Student: The target is a UPF0506 domain-containing protein from Hymenolepididae, possibly just one domain of it: MYALNLVLFACFFALVKSQGVCKNFGEWCDGTVFNRCCGNLQCELTGAFNGVCVFCLNKNHMCLHDSECCSGKCHWYKVCE

Its site combines a largely hydrophobic helix with nearby loops and a short strand. The starting minibinder, which meets it with two helices, is: SLEESQQGLNILEEIIETLSITITILKENGDSEIAKELIKELEELREETIEAYFKHAYIFEKEKNQ

Co-folded model of the target and the binder:
Amino acid sequence: MYALNLVLFACFFALVKSQGVCKNFGEWCDGTVFNRCCGNLQCELTGAFNGVCVFCLNKNHMCLHDSECCSGKCHWYKVCE
Amino acid sequence: SLEESQQGLNILEEIIETLSITITILKENGDSEIAKELIKELEELREETIEAYFKHAYIFEKEKNQ
Repeated sequence: MYALNLVLFACFFALVKSQGVCKNFGEWCDGTVFNRCCGNLQCELTGAFNGVCVFCLNKNHMCLHDSECCSGKCHWYKVCE
Repeated sequence: SLEESQQGLNILEEIIETLSITITILKENGDSEIAKELIKELEELREETIEAYFKHAYIFEKEKNQ
């Protein structure tokens, strides 16, 4: 019954995400859904798995999408303008 | 630390793989409304976890090369 065990573990991950309290402005976040920032706040990472919740990402911080950056531009090399 | 960052990446990889397998099993065997809702939630979690993985992999490679 390995398939049933895998399904139970996957459901547990979904429950942990849904039960977690989101982080407010200035609070610690790790850039995962498990320690996520509330609402439209962004996790400004200073290193892998270590950041702080901010309104938008400042210049030279890692990004995936333009909307994350205060400038509105995420360079192709994945840092904010 | 680089060791802690590598462990975090490994954990995210394991979560992504577990979610992928579980979603496949549910799609092959689940036809109920409960199964469909669970698949949707697991797909969202998987996508979010993949994004987190790539962000941290990018940072990890920069830190490793410093």

How should I read the outcomes?

Tutor: The structures and binding effects are all computed estimates that await experimental confirmation. Each variant is made from, and compared with, the best design so far, and only improvements carry forward.

Student: In the binder's first helix, G8 grazes target F49, while T22 touches target V7 and A10 and hydrogen-bonds to the L6 backbone. True or false: G8M with T22A would cost some binding.

Tutor: False; predicted binding improves, so both swaps stay. M8 rests against target F49. A22 keeps only target V7, which binder I25 now also reaches. Added hydrophobic contact may outweigh the lost hydrogen bond, but neither swap can be credited alone.

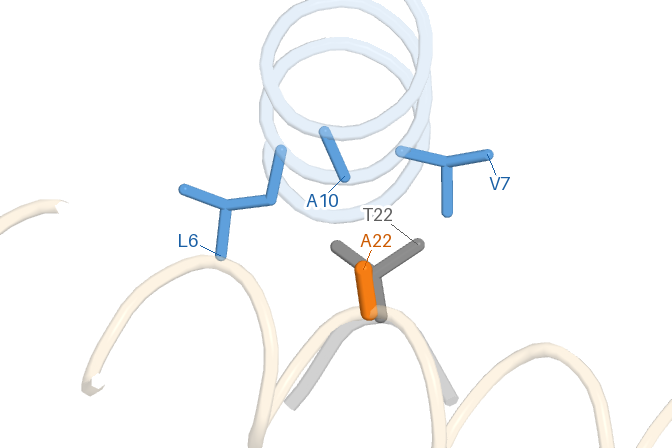
T22A beside target L6, V7 and A10, with the old side chain gray, the new one orange and target residues blue. These views use one predicted model apiece and draw its polar contacts as dashes; only those that persist from model to model count as bonds in the text.

Student: Binder S5 skims target A48 and F49, and L42, in the second helix, touches target A10. Suppose S5A and L42F were present. Would this become a poorer binder?

Tutor: Yes, it is predicted to. A5 meets target F49 and F42 spans target A10, C11 and A14, but binder I25 and L38 lose target V7 and C11, respectively. The ring may crowd its neighbours.

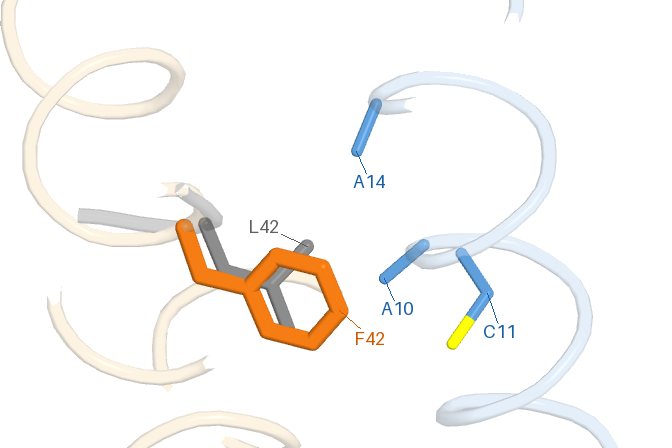
L42F with target A10, C11 and A14.

Student: Second-helix H56 hydrogen-bonds to the backbones of target D30 and F49, and touches target L45, A48 and F49. Is H56N a gain, a loss or neutral?

Tutor: A predicted gain, and it carries forward. N56 keeps both hydrogen bonds and the F49 contact, while binder S5, L12 and E63 gain target F49, T32 and G47, respectively. The smaller amide probably lets the helices settle closer.

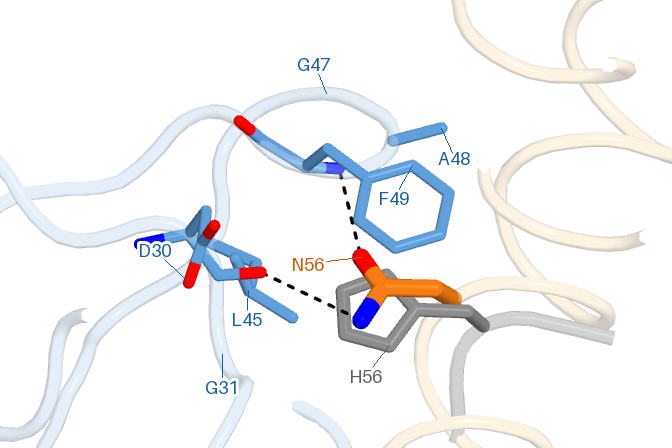
H56N with target D30, L45, A48 and F49.

Student: Nearby, binder A52 sits against target T32. After A52G, how well does it bind?

Tutor: About as well as before, by prediction. G52 loses T32 and only brushes target G31. New contacts elsewhere, including a hydrogen bond from binder E51 to target H65, may compensate.

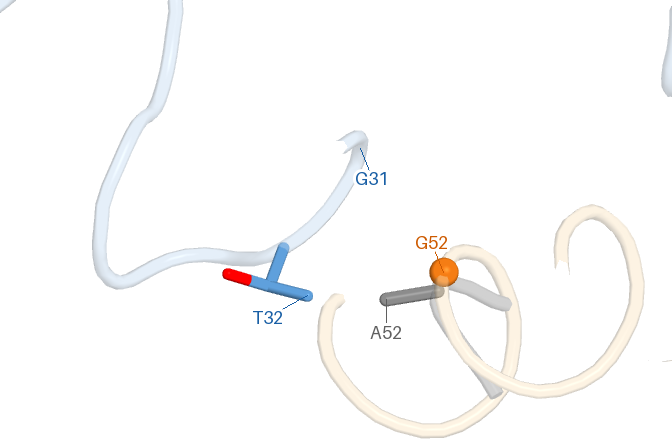
A52G with target G31 and T32.

Student: Binder N56 bridges the backbones of target D30 and F49. Does N56D favour binding or disfavour it?

Tutor: It strongly disfavours modelled binding. D56 holds F49 but loses the D30 bond. Aspartate's side chain cannot donate a hydrogen bond, and its charge is probably unwelcome beside backbone carbonyls.

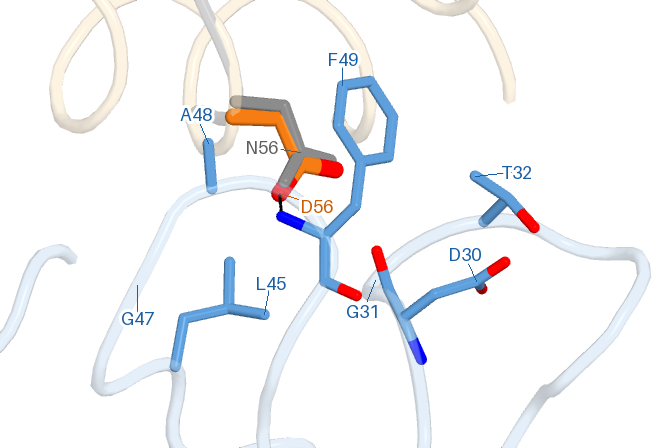
N56D with target D30, T32 and F49.

Student: Back at binder A52, against target T32, does A52Q strengthen or weaken the complex?

Tutor: It weakens it in the predictions. Q52 touches target G31 and T32 and bonds to the V33 backbone, but binder N56 switches its bond from target D30 to G31. The longer side chain may disturb that fit.

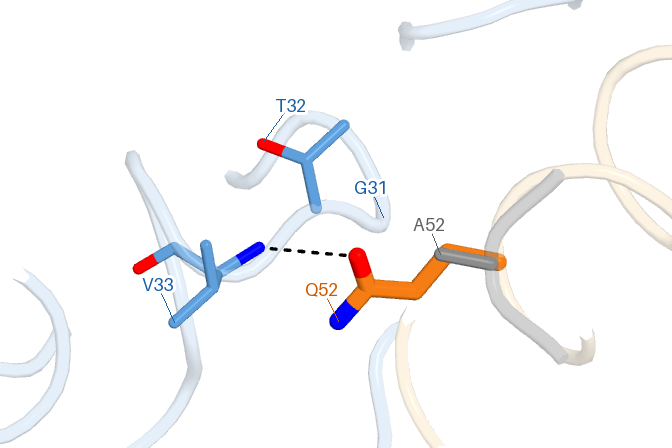
A52Q with target G31, T32 and V33.

Student: First-helix L9 leans on target F49. True or false: L9W would cost some binding.

Tutor: True, and the predicted loss is large. W9 still touches F49, but target A48 trades binder I59 for F60. The bulky indole perhaps distorts the fit around this loop.

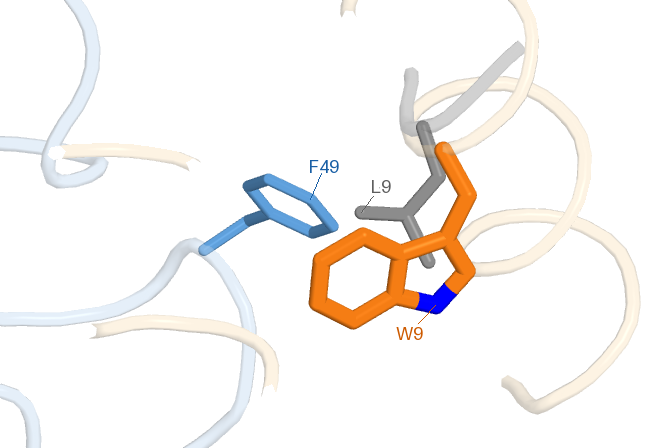
L9W with target F49.

Student: T49, in the binder's second helix, has no consistent partner. Suppose T49L were present. Would binding be poorer?

Tutor: No, it is expected to be about as good. L49 reaches target F34, but binder S5 and T18 lose target F49 and F13, possibly cancelling the benefit.

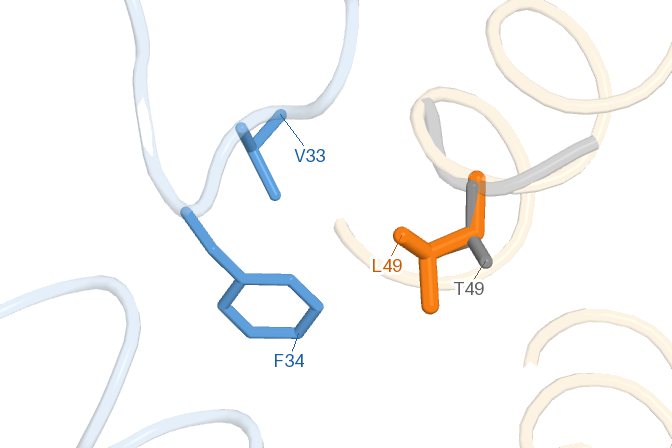
T49L with target V33 and F34.

Student: Second-helix I59 lies on target L45, G47 and A48. Label I59L as gain, loss or neutral.

Tutor: Neutral, as computed. Leucine touches the same three residues, as might be expected from its similar size and greasiness.

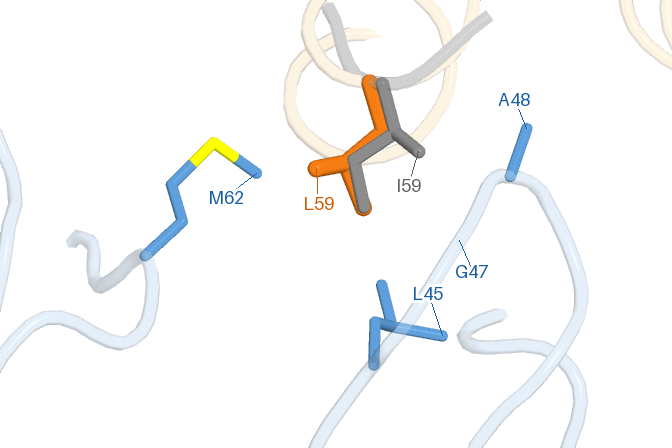
I59L with target L45, G47 and A48.

Student: Binder L26, in the first helix, touches target V7; binder L45, in the second, touches target F13, A14 and K17. After L26M and L45Y, how well does it bind?

Tutor: Less well, the predictions suggest. M26 keeps V7, while Y45 keeps F13 but exchanges A14 and K17 for target V33. Tyrosine may fit the target helix poorly, though either swap could be responsible.

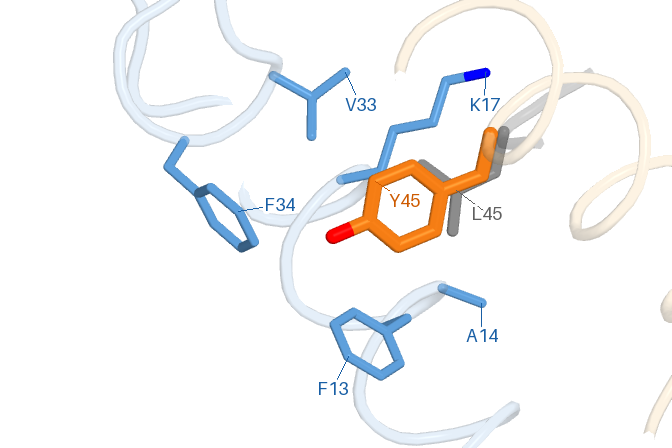
L45Y with target F13, A14, K17 and V33.

Student: Second-helix E51 touches target L64. Does E51Y favour binding or disfavour it?

Tutor: Neither, it seems from the model. Y51 contacts target C63 and L64 and hydrogen-bonds to target E68 and the L64 backbone. However, binder K55 loses L64 and its salt bridge to E68, so the exchange probably evens out.

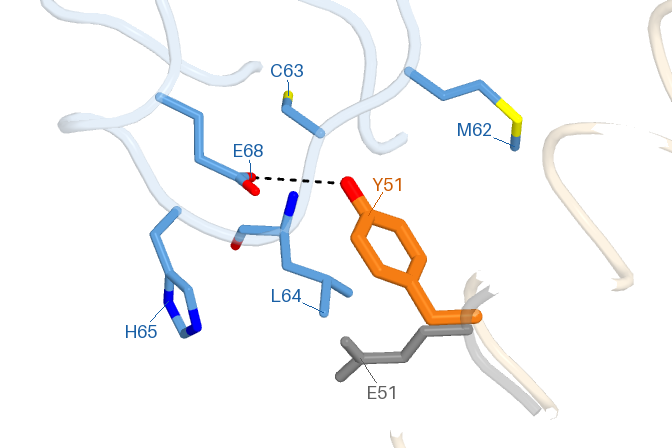
E51Y with target C63, L64 and E68.

Student: Binder S5 now touches target F49, and second-helix Y58 touches target M62. Does S5V with Y58L strengthen or weaken the complex?

Tutor: It is predicted to do neither. V5 adds target A48, and L58 keeps M62, which binder I59 also reaches. These positions may simply tolerate some variety.

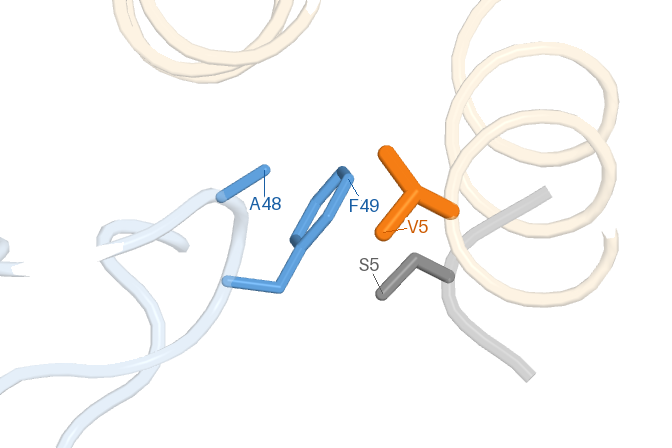
S5V with target A48 and F49.

Student: First-helix L12 touches target T32 and F49, while binder N56 bonds to the target backbone at D30 and F49. True or false: L12N with N56M would cost some binding.

Tutor: True; predicted binding falls sharply, and the binder cannot be placed reliably. Asparagine makes a hydrophobic contact polar, and methionine cannot reproduce the amide's hydrogen bonds. Either could explain it.

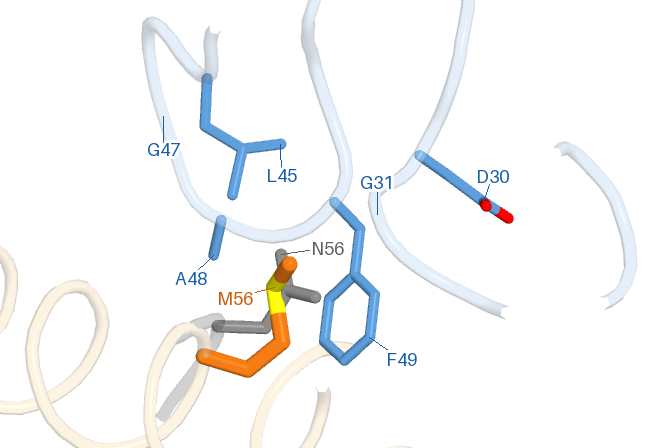
N56M with target D30 and F49.

Student: Returning to binder L9 on target F49, suppose L9Y were present. Would this be a poorer binder?

Tutor: Yes, a far poorer one by prediction, with no trustworthy arrangement to read contacts from. Together with L9W, this suggests that large aromatics fit badly here.

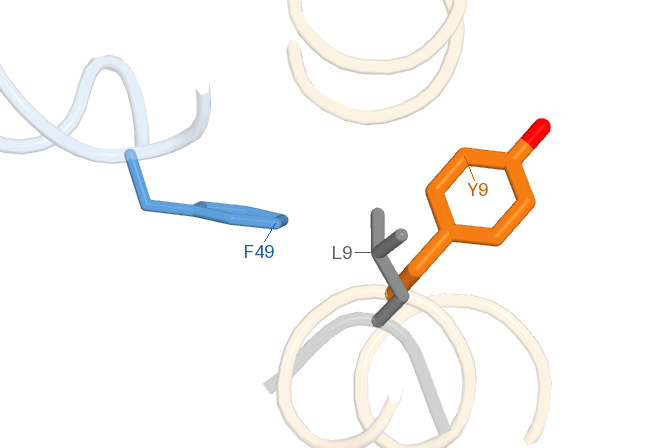
L9Y with target F49.

Student: First-helix I15 touches target F13 and F34, and binder L42 touches target A10. Is I15Y with L42A a gain, a loss or neutral?

Tutor: Neutral in the model, although the binder shifts. Y15 keeps F34, binder A42 and L38 meet F13, and binder E48 gains a salt bridge to target R36. These may offset contacts lost by binder T18, L19 and I21.

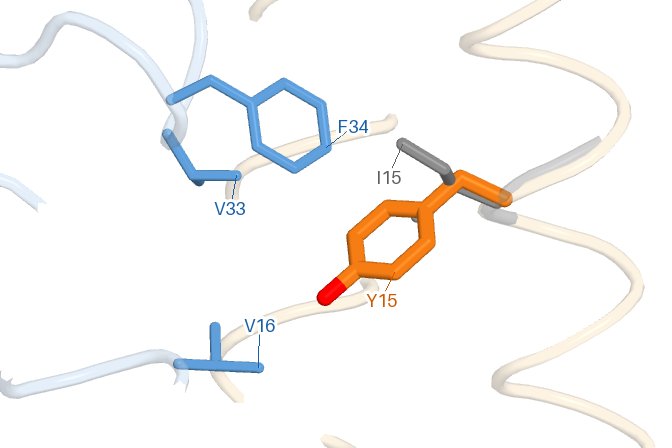
I15Y with target V16, V33 and F34, the old binder laid onto the new pose.

Student: Consider binder I59 again, on target L45, G47 and A48. After I59F, how well does it bind?

Tutor: Better than before, by prediction, so the swap stays. F59 keeps those partners and adds target T46, H61 and M62, while binder E51 hydrogen-bonds to target H65. The ring probably fills space between strand and loop that isoleucine and leucine leave open.

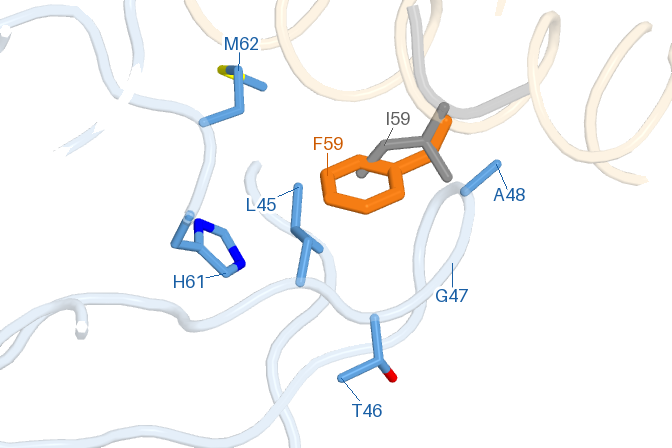
I59F with target L45, T46, G47, A48, H61 and M62.

Student: Which design is best overall?

Tutor: The one carrying G8M, T22A, H56N and I59F, predicted to bind far better than the start: SLEESQQMLNILEEIIETLSIAITILKENGDSEIAKELIKELEELREETIEAYFKNAYFFEKEKNQ

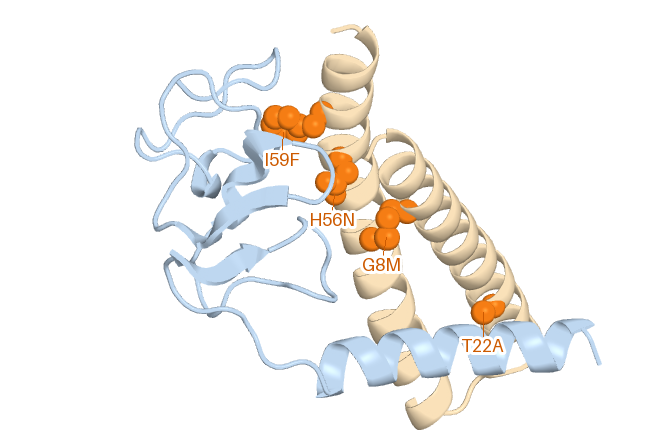
The final complex, target pale blue and binder pale orange, with side chains that differ from the start as orange spheres.

Student: So what does this target want from a binder?

Tutor: The predictions favour nonaromatic hydrophobic side chains around target F49, supplied by binder M8, L9 and L12, and an aliphatic face along the target helix, including binder I15, L19, A22, L42 and L45. They favour a compact, neutral amide at binder 56 to bridge the loop backbones, a small residue at 52, and phenylalanine at 59. Binder E48 and K55 add salt bridges to target K17 and E68.

On the binder, they argue against large aromatics at 9, aspartate at 56 and glutamine at 52. Rings at 42 or 45, asparagine at 12 and methionine at 56 are also suspect, though that evidence comes only from paired swaps.